# Holding a Charged Groove: A Binder for a Glutaredoxin Domain

## The site and the starting binder

How does a small helical protein hold a surface that is greasy in the middle and charged around the rim? That is the problem posed by this glutaredoxin domain-containing protein from Rhodococcus. Glutaredoxins are small redox proteins built around a reactive cysteine site.

Target sequence: MHFEVFSSPGCQRCKLTAKRLSAAGHDVDLIDVTVTDGAYDRALEISGGAKTLPIVRAENGDSWVDFRIDRLKHYGA

On the target, L16, F67 and I69 offer hydrophobic surface. Around them sit the basic residues R13, K15, K19, R20, R68 and K73, with acidic D66 and D70 close by. Q12 and the loop residues G10 and C11 add polar groups and exposed backbone. A binder has to bury the grease without leaving the charges unanswered.

Our starting point is an 85-residue minibinder.

Starting binder: DDIIEDVKEMIKDQKKVVEEALSSGMKFEILIDILENQNKEWKEIIDEIEEVLEDSEEYRELIDEIKELVDDIKNKIKKIKKEIR

Computed backbone of the complex, before any changes:
Amino acid sequence: MHFEVFSSPGCQRCKLTAKRLSAAGHDVDLIDVTVTDGAYDRALEISGGAKTLPIVRAENGDSWVDFRIDRLKHYGA
Amino acid sequence: DDIIEDVKEMIKDQKKVVEEALSSGMKFEILIDILENQNKEWKEIIDEIEEVLEDSEEYRELIDEIKELVDDIKNKIKKIKKEIR
């Protein structure tokens, strides 16, 4: 399954989230919101305004914010 | 698929990045901000692990290892702040 992980430099929670999803065999796009045009605005649309990173979007339409072990386990990570 | 091994690898990477930052010649104020931000990140990881994982010797050892990293970085911050004053 494909995931977008919105991140910024030094975000250890973002890195760990992406690592876990990749280790489970998912395709992960780690997106730096500080350098990719439009990524910050898109991340906030996904989160409903929450600024806590990571902001995660799955291709099935699911999403969450922060480092969430329960969400990772749901996807086999 | 073991989160413990991934976090241990990230701890090793963090230690390397901290040493590189300490030797980089960057302004002390910038370095302090970076190090404080990293400690905040690690504390958030501890909080999530404690909240959702059952208590086990293996996870408790991991949390202790992260706490040691946080304390080490905190001590480095204290030394840098002493150099400014």
């Amino acid at each position: 399954m494909h995931f977008e992980v919105f991140s910024s430099p030094g975000c250890q929670r973002c890195k760990l989230t992406a690592k876990r999803l990749s280790a489970a065999g998912h395709d992960v796009d780690l997106i730096d919101v500080t350098v990719t045009d439009g990524a910050y605005d898109r991340a906030l649309e996904i989160s409903g305004g929450a600024k806590t990173l990571p902001i995660v979007r799955a291709e099935n339409g699911d999403s969450w914010v922060d480092f969430r072990i329960d969400r990772l386990k749901h996807y086999g990570a | 698929d073991d989160i413990i091994e991934d976090v241990k690898e990230m701890i090793k990477d963090q230690k390397k990045v901290v040493e590189e930052a300490l030797s980089s010649g960057m302004k002390f104020e910038i370095l302090i901000d970076i190090l404080e931000n990293q400690n905040k990140e690690w504390k958030e990881i501890i909080d999530e692990i404690e909240e959702v994982l059952e208590d086990s010797e293996e996870y408790r050892e991991l949390i202790d290892e992260i706490k040691e990293l946080v304390d080490d970085i905190k001590n480095k911050i204290k030394k840098i702040k002493k150099e400014i004053r």

Two binder helices do most of the work. Helix 1 brings D6, E9 and M10 to the K19 and R20 side; helix 2 brings E41, W42, E44, I45 and E48 across Q12, R13, F67 and I69. Every structure and every binding outcome I describe comes from a structure prediction model; none has been measured.

## Helix 2 and the first loop: I69, R20 and R13

We begin late in helix 2, with the mutation E to Q at position 48. The binder's E48 packs on F67, R68 and I69 of the target, and its side chain hydrogen-bonds to the backbone of I69. It also sits near D70, a like charge. Introduced into this binder, E48Q is predicted to be a severe setback for binding, so the running best is unchanged. Q48 keeps the I69 hydrogen bond and the packing on F67 and I69, but loses R68. Perhaps a neutral amide makes a weaker hydrogen bond than a carboxylate; the contacts alone hardly explain so large a drop.

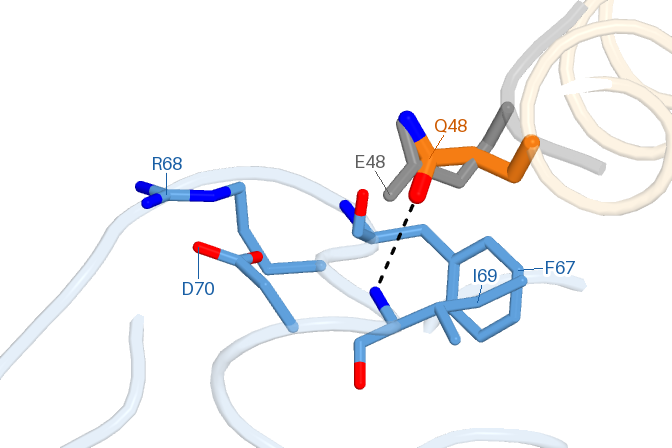
Close-up of E48Q, with the old side chain in gray, the new one in orange and target residues F67, R68, I69 and D70 in blue. Dashes in these pictures mark polar contacts in a single prediction; the text goes by what most predictions agree on, which may be fewer bonds.

Next, the loop ahead of helix 1: D to Y at position 2. D2 makes only marginal contact with the target's R20. Should the binder carry D2Y, its affinity for the target is predicted to fall sharply, and we stay with the running best. The model settles on no reliable binding arrangement, so there are no contacts to interpret. Trading a small acid for a bulky aromatic beside a basic residue may be part of it.

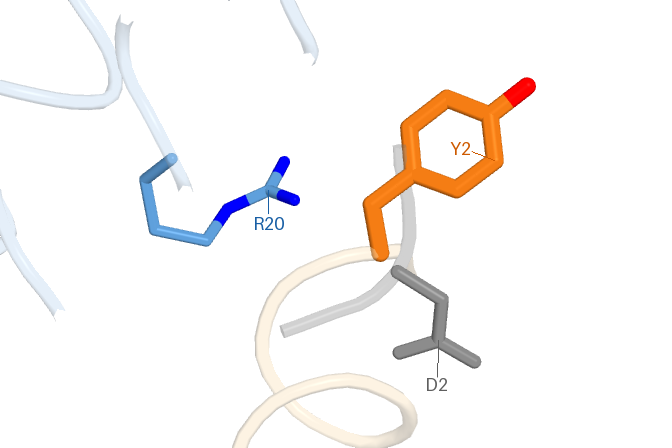
Close-up of D2Y beside target residue R20.

Now the middle of helix 2, and the mutation E to F at position 41. E41 is busy: it packs on the target's C11 and Q12, its side chain hydrogen-bonds to the backbone of Q12 and R13, and it forms a salt bridge with R13. Swapping in F41 is modelled to leave a much weaker binder of the target, and this candidate is dropped. The whole pose shifts. F41 packs on R13, D66 and F67, while E9 loses its salt bridge with K19. A likely reason is that phenylalanine cannot replace the polar and charged contacts of the acid.

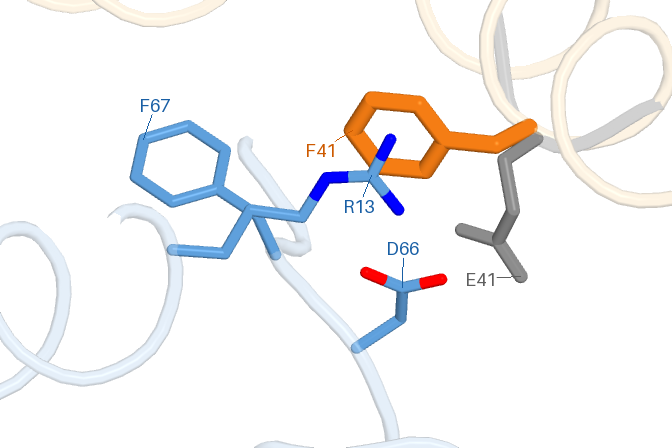
Close-up of E41F, the old binder laid onto the new pose, with target residues R13, D66 and F67.

The same position again, this time E to L at position 41, which puts a smaller, aliphatic side chain where that acid meets C11, Q12 and R13. E41L in the binder is expected to lower affinity for the target by a wide margin, so E41 remains. No dependable pose emerges, and we cannot say which contacts survive. The loss is consistent with a greasy side chain leaving R13 without its charged partner.

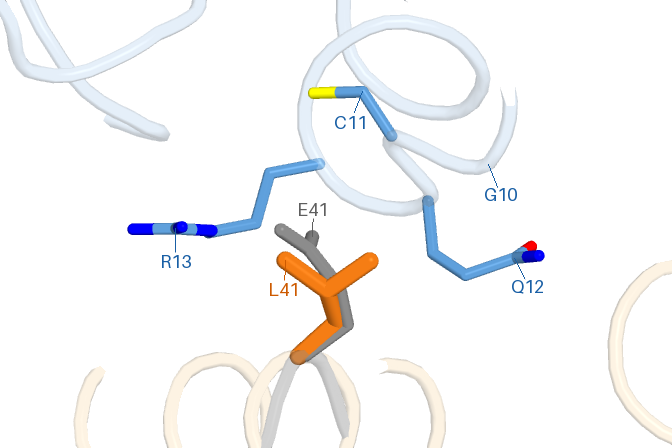
Close-up of E41L, laid onto the earlier design's pose, with target residues G10, C11, Q12 and R13.

Back to position 48, with E to Y. The residue being replaced is the one that packs on F67, R68 and I69 and bonds to the I69 backbone. E48Y, compared with the running best, is predicted to reduce affinity for the target greatly; the running best holds its place. Y48 reaches L16, R20, F67, I69 and L72, and hydrogen-bonds to R20. Yet the bond to the I69 backbone is gone, and on helix 1, I3, D6 and V7 each lose a contact. The larger ring may crowd its neighbors.

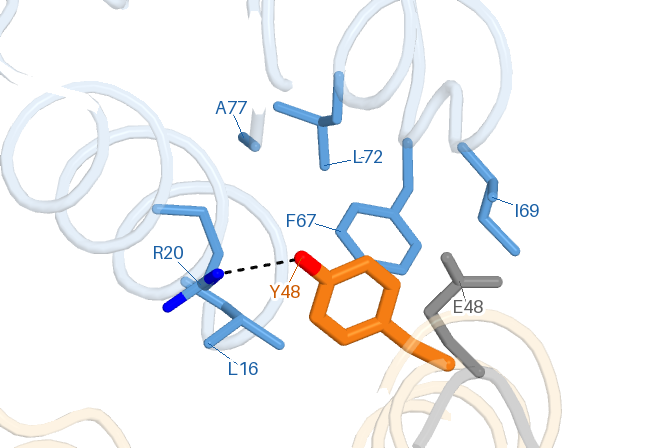
Close-up of E48Y, the old binder laid onto the new pose, with target residues including L16, R20, F67, I69 and L72.

What about keeping the shape of E41 and removing only its charge? That is E to Q at position 41, at the site of the R13 salt bridge and the two backbone hydrogen bonds. Should E41Q be adopted, the model expects the target to be held more weakly. The drop is clear, though smaller than those for F and L here, and E41 is retained. Q41 still packs on Q12 and hydrogen-bonds to R13, but the backbone bonds and the C11 contact disappear. Losing the negative charge opposite R13 is a plausible cause.

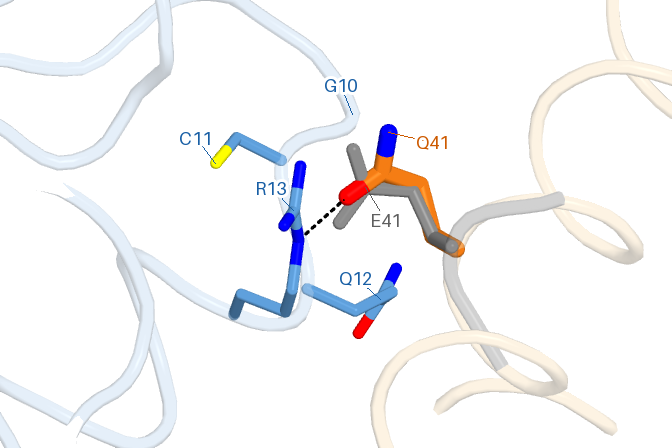
Close-up of E41Q with target residues G10, C11, Q12 and R13.

## Helix 1 and the loop after helix 2: K19, R20 and I69

On helix 1, the mutation is D to E at position 6. D6 packs on K19 and R20 of the target and forms a salt bridge with R20. Introduced into this binder, D6E is predicted to be a major setback for binding, and D6 stays. The charge is the same and the side chain only slightly longer, yet no trustworthy pose results. The extra length may not fit here, but without contacts that remains a guess.

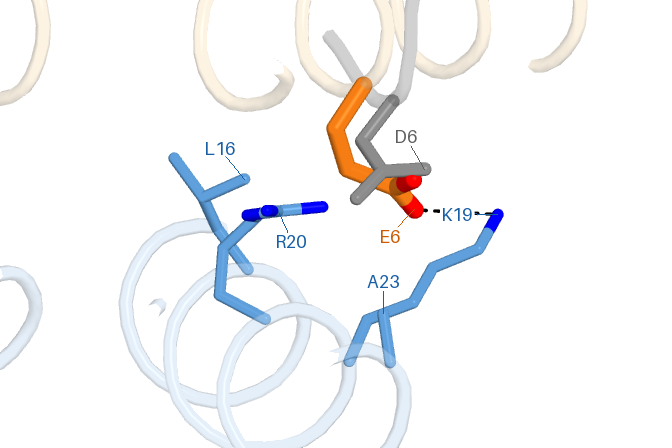
Close-up of D6E with target residues L16, K19, R20 and A23.

Just past helix 2, in a loop, comes L to M at position 53. L53 has no lasting contact with the target. Should the binder carry L53M, its affinity for the target is predicted to rise, so M53 is carried forward in the new running best. M53 now packs on I69. The likely reason is simple: a longer, flexible hydrophobic side chain can reach a hydrophobic neighbor.

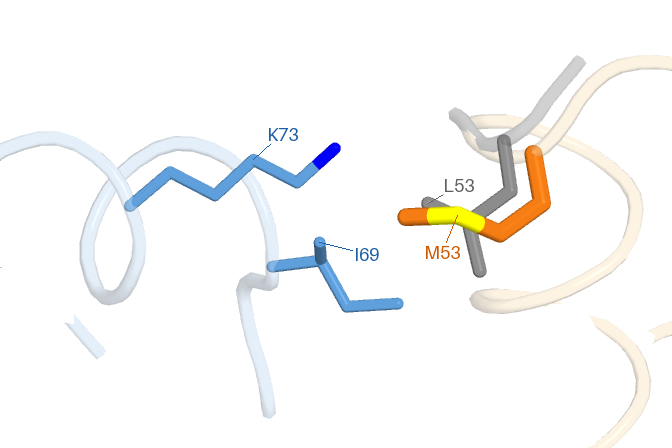
Close-up of L53M with target residues I69 and K73.

Position 6 returns, now D to M, replacing the acid that pairs with R20 and also touches K19. Swapping in M6 is modelled to leave the binder far weaker, and the M53 design remains the running best. Once more the model finds no pose it can stand behind. Methionine carries no charge to offer R20, which may account for some of the loss.

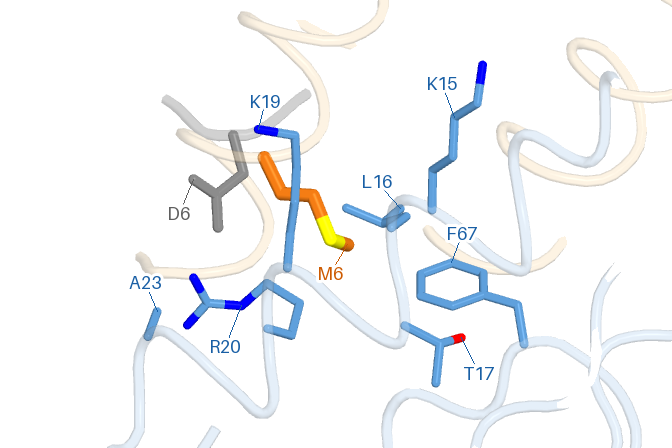
Close-up of D6M, laid onto the earlier design's pose, with target residues including K15, L16, K19, R20 and F67.

Then E to W at position 41, the largest side chain yet at the spot facing C11, Q12 and R13. E41W in the binder is expected to lower affinity for the target substantially, so it goes no further. There is no reliable pose to read. A bulky, uncharged ring is probably a poor substitute for an acid that pairs with R13.

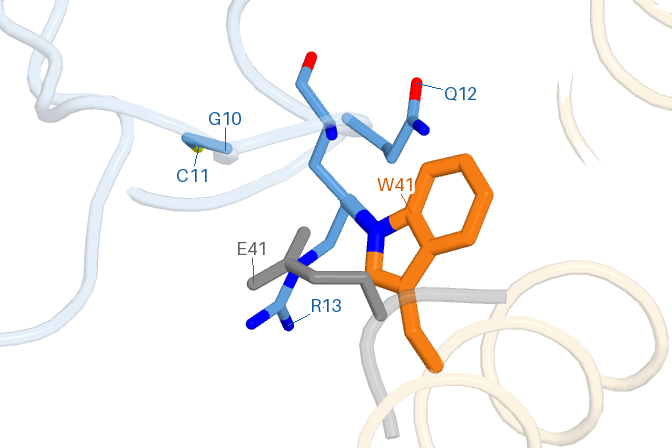
Close-up of E41W with target residues G10, C11, Q12 and R13.

## The center of the interface: L16, F67 and Q12

We move to the hydrophobic center, with I to V at position 45. I45, on helix 2, packs on the target's Q12, R13, L16 and F67. I45V, compared with the running best, is predicted to reduce affinity for the target strongly, and I45 is kept. V45 only grazes R13, L16 and F67, and Q12 is out of contact. Valine is one carbon smaller, which probably leaves this patch underfilled.

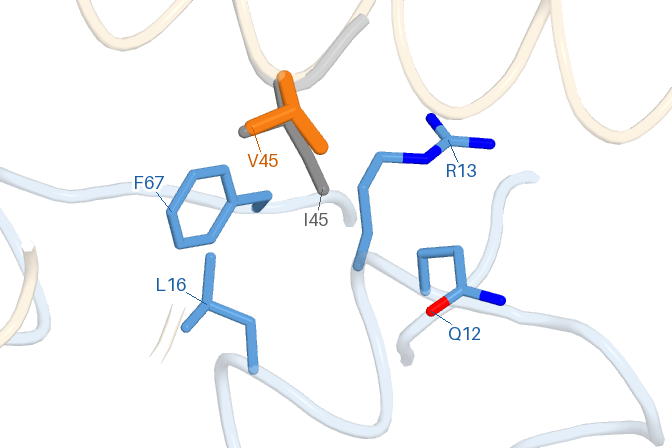
Close-up of I45V with target residues Q12, R13, L16 and F67.

E to L at position 41 gets a second hearing, now with M53 present. E41 still makes its salt bridge with R13 and its bonds to the backbone of Q12 and R13. Should E41L be adopted, the target is again predicted to be held much more weakly, and the running best stands. The pose is unresolved, as before. M53 evidently does not compensate, and the missing charge remains a reasonable suspect.

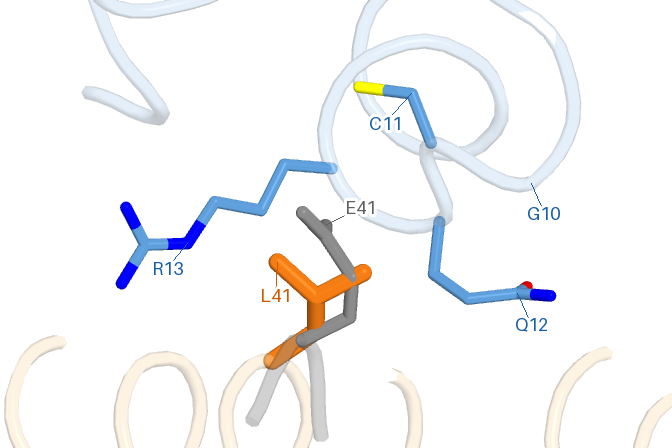
Close-up of E41L in the design carrying M53, with target residues G10, C11, Q12 and R13.

E to Q at position 48 also returns in the M53 background, where E48 packs on F67 and I69 and bonds to the I69 backbone. Introduced here, E48Q is once more predicted to be a large setback for binding, so E48 survives. Q48 keeps all those contacts and even adds R68. Elsewhere, M10 loses K19, Q38 loses its hydrogen bond to the G10 backbone, and E41 no longer packs on Q12. The local contacts do not explain the result; the lost charge may matter.

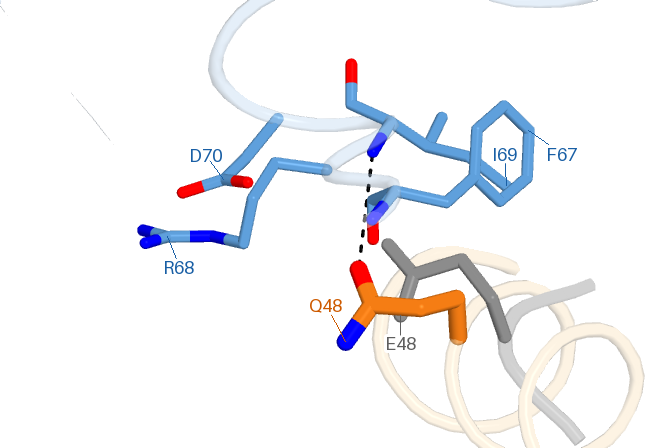
Close-up of E48Q in the design carrying M53, with target residues F67, R68, I69 and D70.

On helix 1, consider M to G at position 10. M10 packs on the target's Q12, L16 and K19. Should the binder carry M10G, its affinity for the target is predicted to fall steeply, and M10 stays. G10 of the binder has no steady contact with the target. I45 also loses Q12 and L16, and M53 loses I69. With no side chain, glycine presumably leaves a hole where methionine had been.

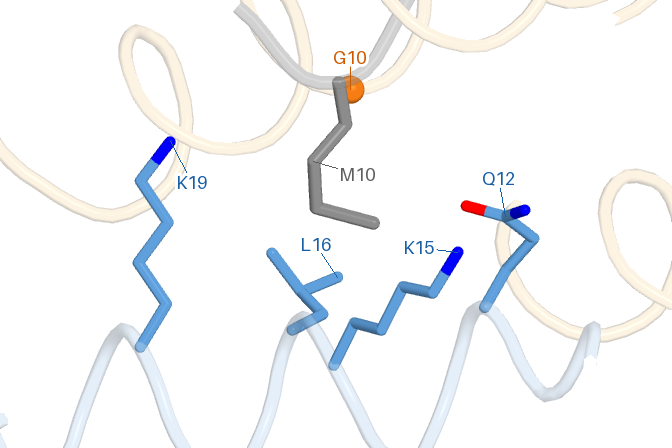
Close-up of M10G with target residues Q12, K15, L16 and K19.

## The R13 and Q12 edge of helix 2

Next is E to Y at position 44. E44 packs on R13 of the target but lies close to D66, another negative charge. Swapping in Y44 is modelled to leave the binder a stronger binder of the target, so Y44 joins M53 in the running best. Y44 still packs on R13. The gain may come from removing the like charge near D66 while an aromatic ring keeps the arginine covered.

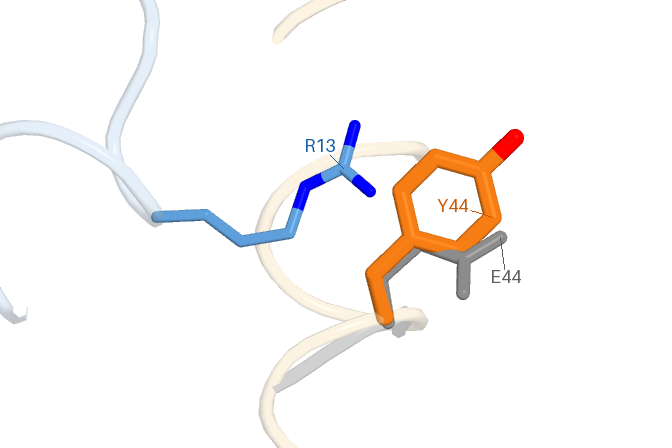
Close-up of E44Y with target residue R13.

With Y44 in place, position 41 is changed from E to D, a shorter acid at the R13 salt bridge. E41D in the binder is expected to lower affinity for the target markedly, and E41 is retained. D41 keeps the salt bridge, the Q12 packing and the bond to the Q12 backbone. It loses C11 and the R13 backbone, while Q38 loses its hydrogen bonds to Q12 and the G10 backbone. The shorter side chain probably cannot span all that E41 does.

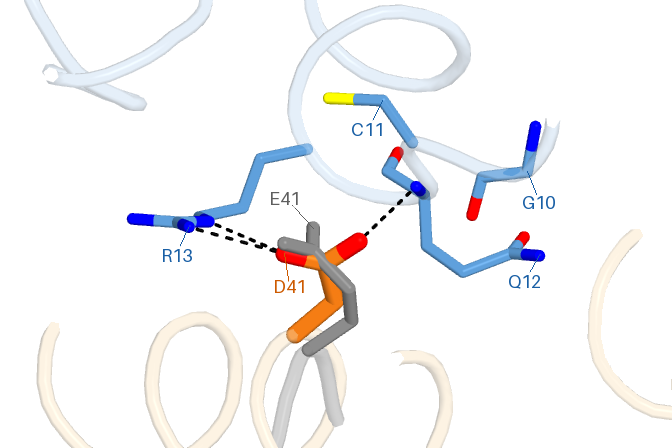
Close-up of E41D with target residues G10, C11, Q12 and R13.

Last comes W to L at position 42. W42 packs on the target's Q12. W42L, compared with the running best, is predicted to reduce affinity for the target heavily, so W42 stays. L42 makes no steady contact, and M10 lets go of L16 and K19. Leucine offers less surface than tryptophan, which likely costs the cover over Q12.

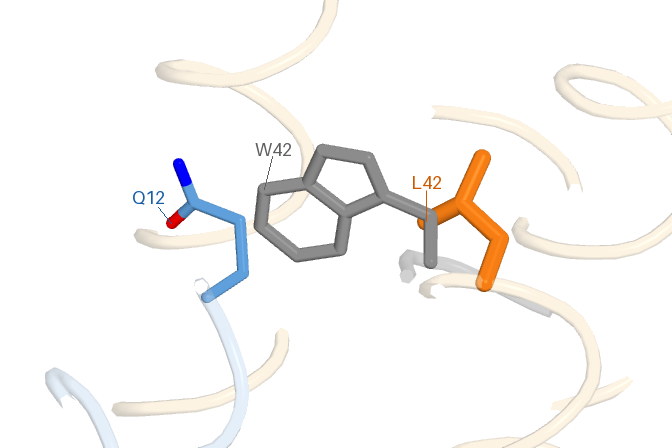
Close-up of W42L with target residue Q12.

The overall best is therefore the starting binder with two mutations, L53M and E44Y. It is predicted to bind far better than the start.

Final binder: DDIIEDVKEMIKDQKKVVEEALSSGMKFEILIDILENQNKEWKYIIDEIEEVMEDSEEYRELIDEIKELVDDIKNKIKKIKKEIR

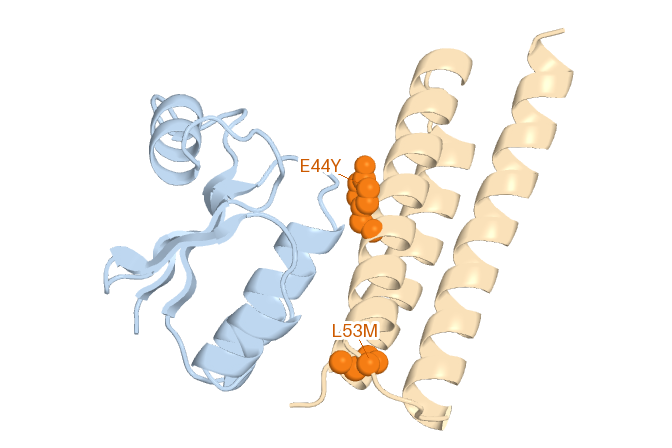
The whole final complex, with the target in pale blue, the binder in pale orange and the side chains that differ from the start as orange spheres.

## What this target wants from a binder

The predictions favor an acid of glutamate's length at binder position 41, facing R13 and the Q12 backbone. Glutamine is the mildest loss there, while aspartate, which keeps the charge, falls further; charge alone is not enough. F, L and W all fare badly.

Position 48 favors glutamate beside I69, despite nearby D70. Neither Q nor Y replaces it, even where contacts look preserved. Position 6 favors aspartate near K19 and R20: methionine loses the charge, glutamate keeps it, and both are predicted to do much worse, for reasons the unresolved poses cannot settle.

For the hydrophobic center, the predictions favor full-sized side chains: I45 over valine against L16 and F67, M10 over glycine, and W42 over leucine against Q12. Only one replacement was tried at each, so other large side chains remain open questions.

At the edges, methionine at 53 reaches I69, and tyrosine at 44 covers R13 without placing a negative charge near D66. The advice, then, is to match the basic residues with acids of the right length, fill the center, and avoid trimming its side chains or putting grease where E41 works. A bulky aromatic at position 2 is also best avoided. Whether any of these designs truly binds is still unknown.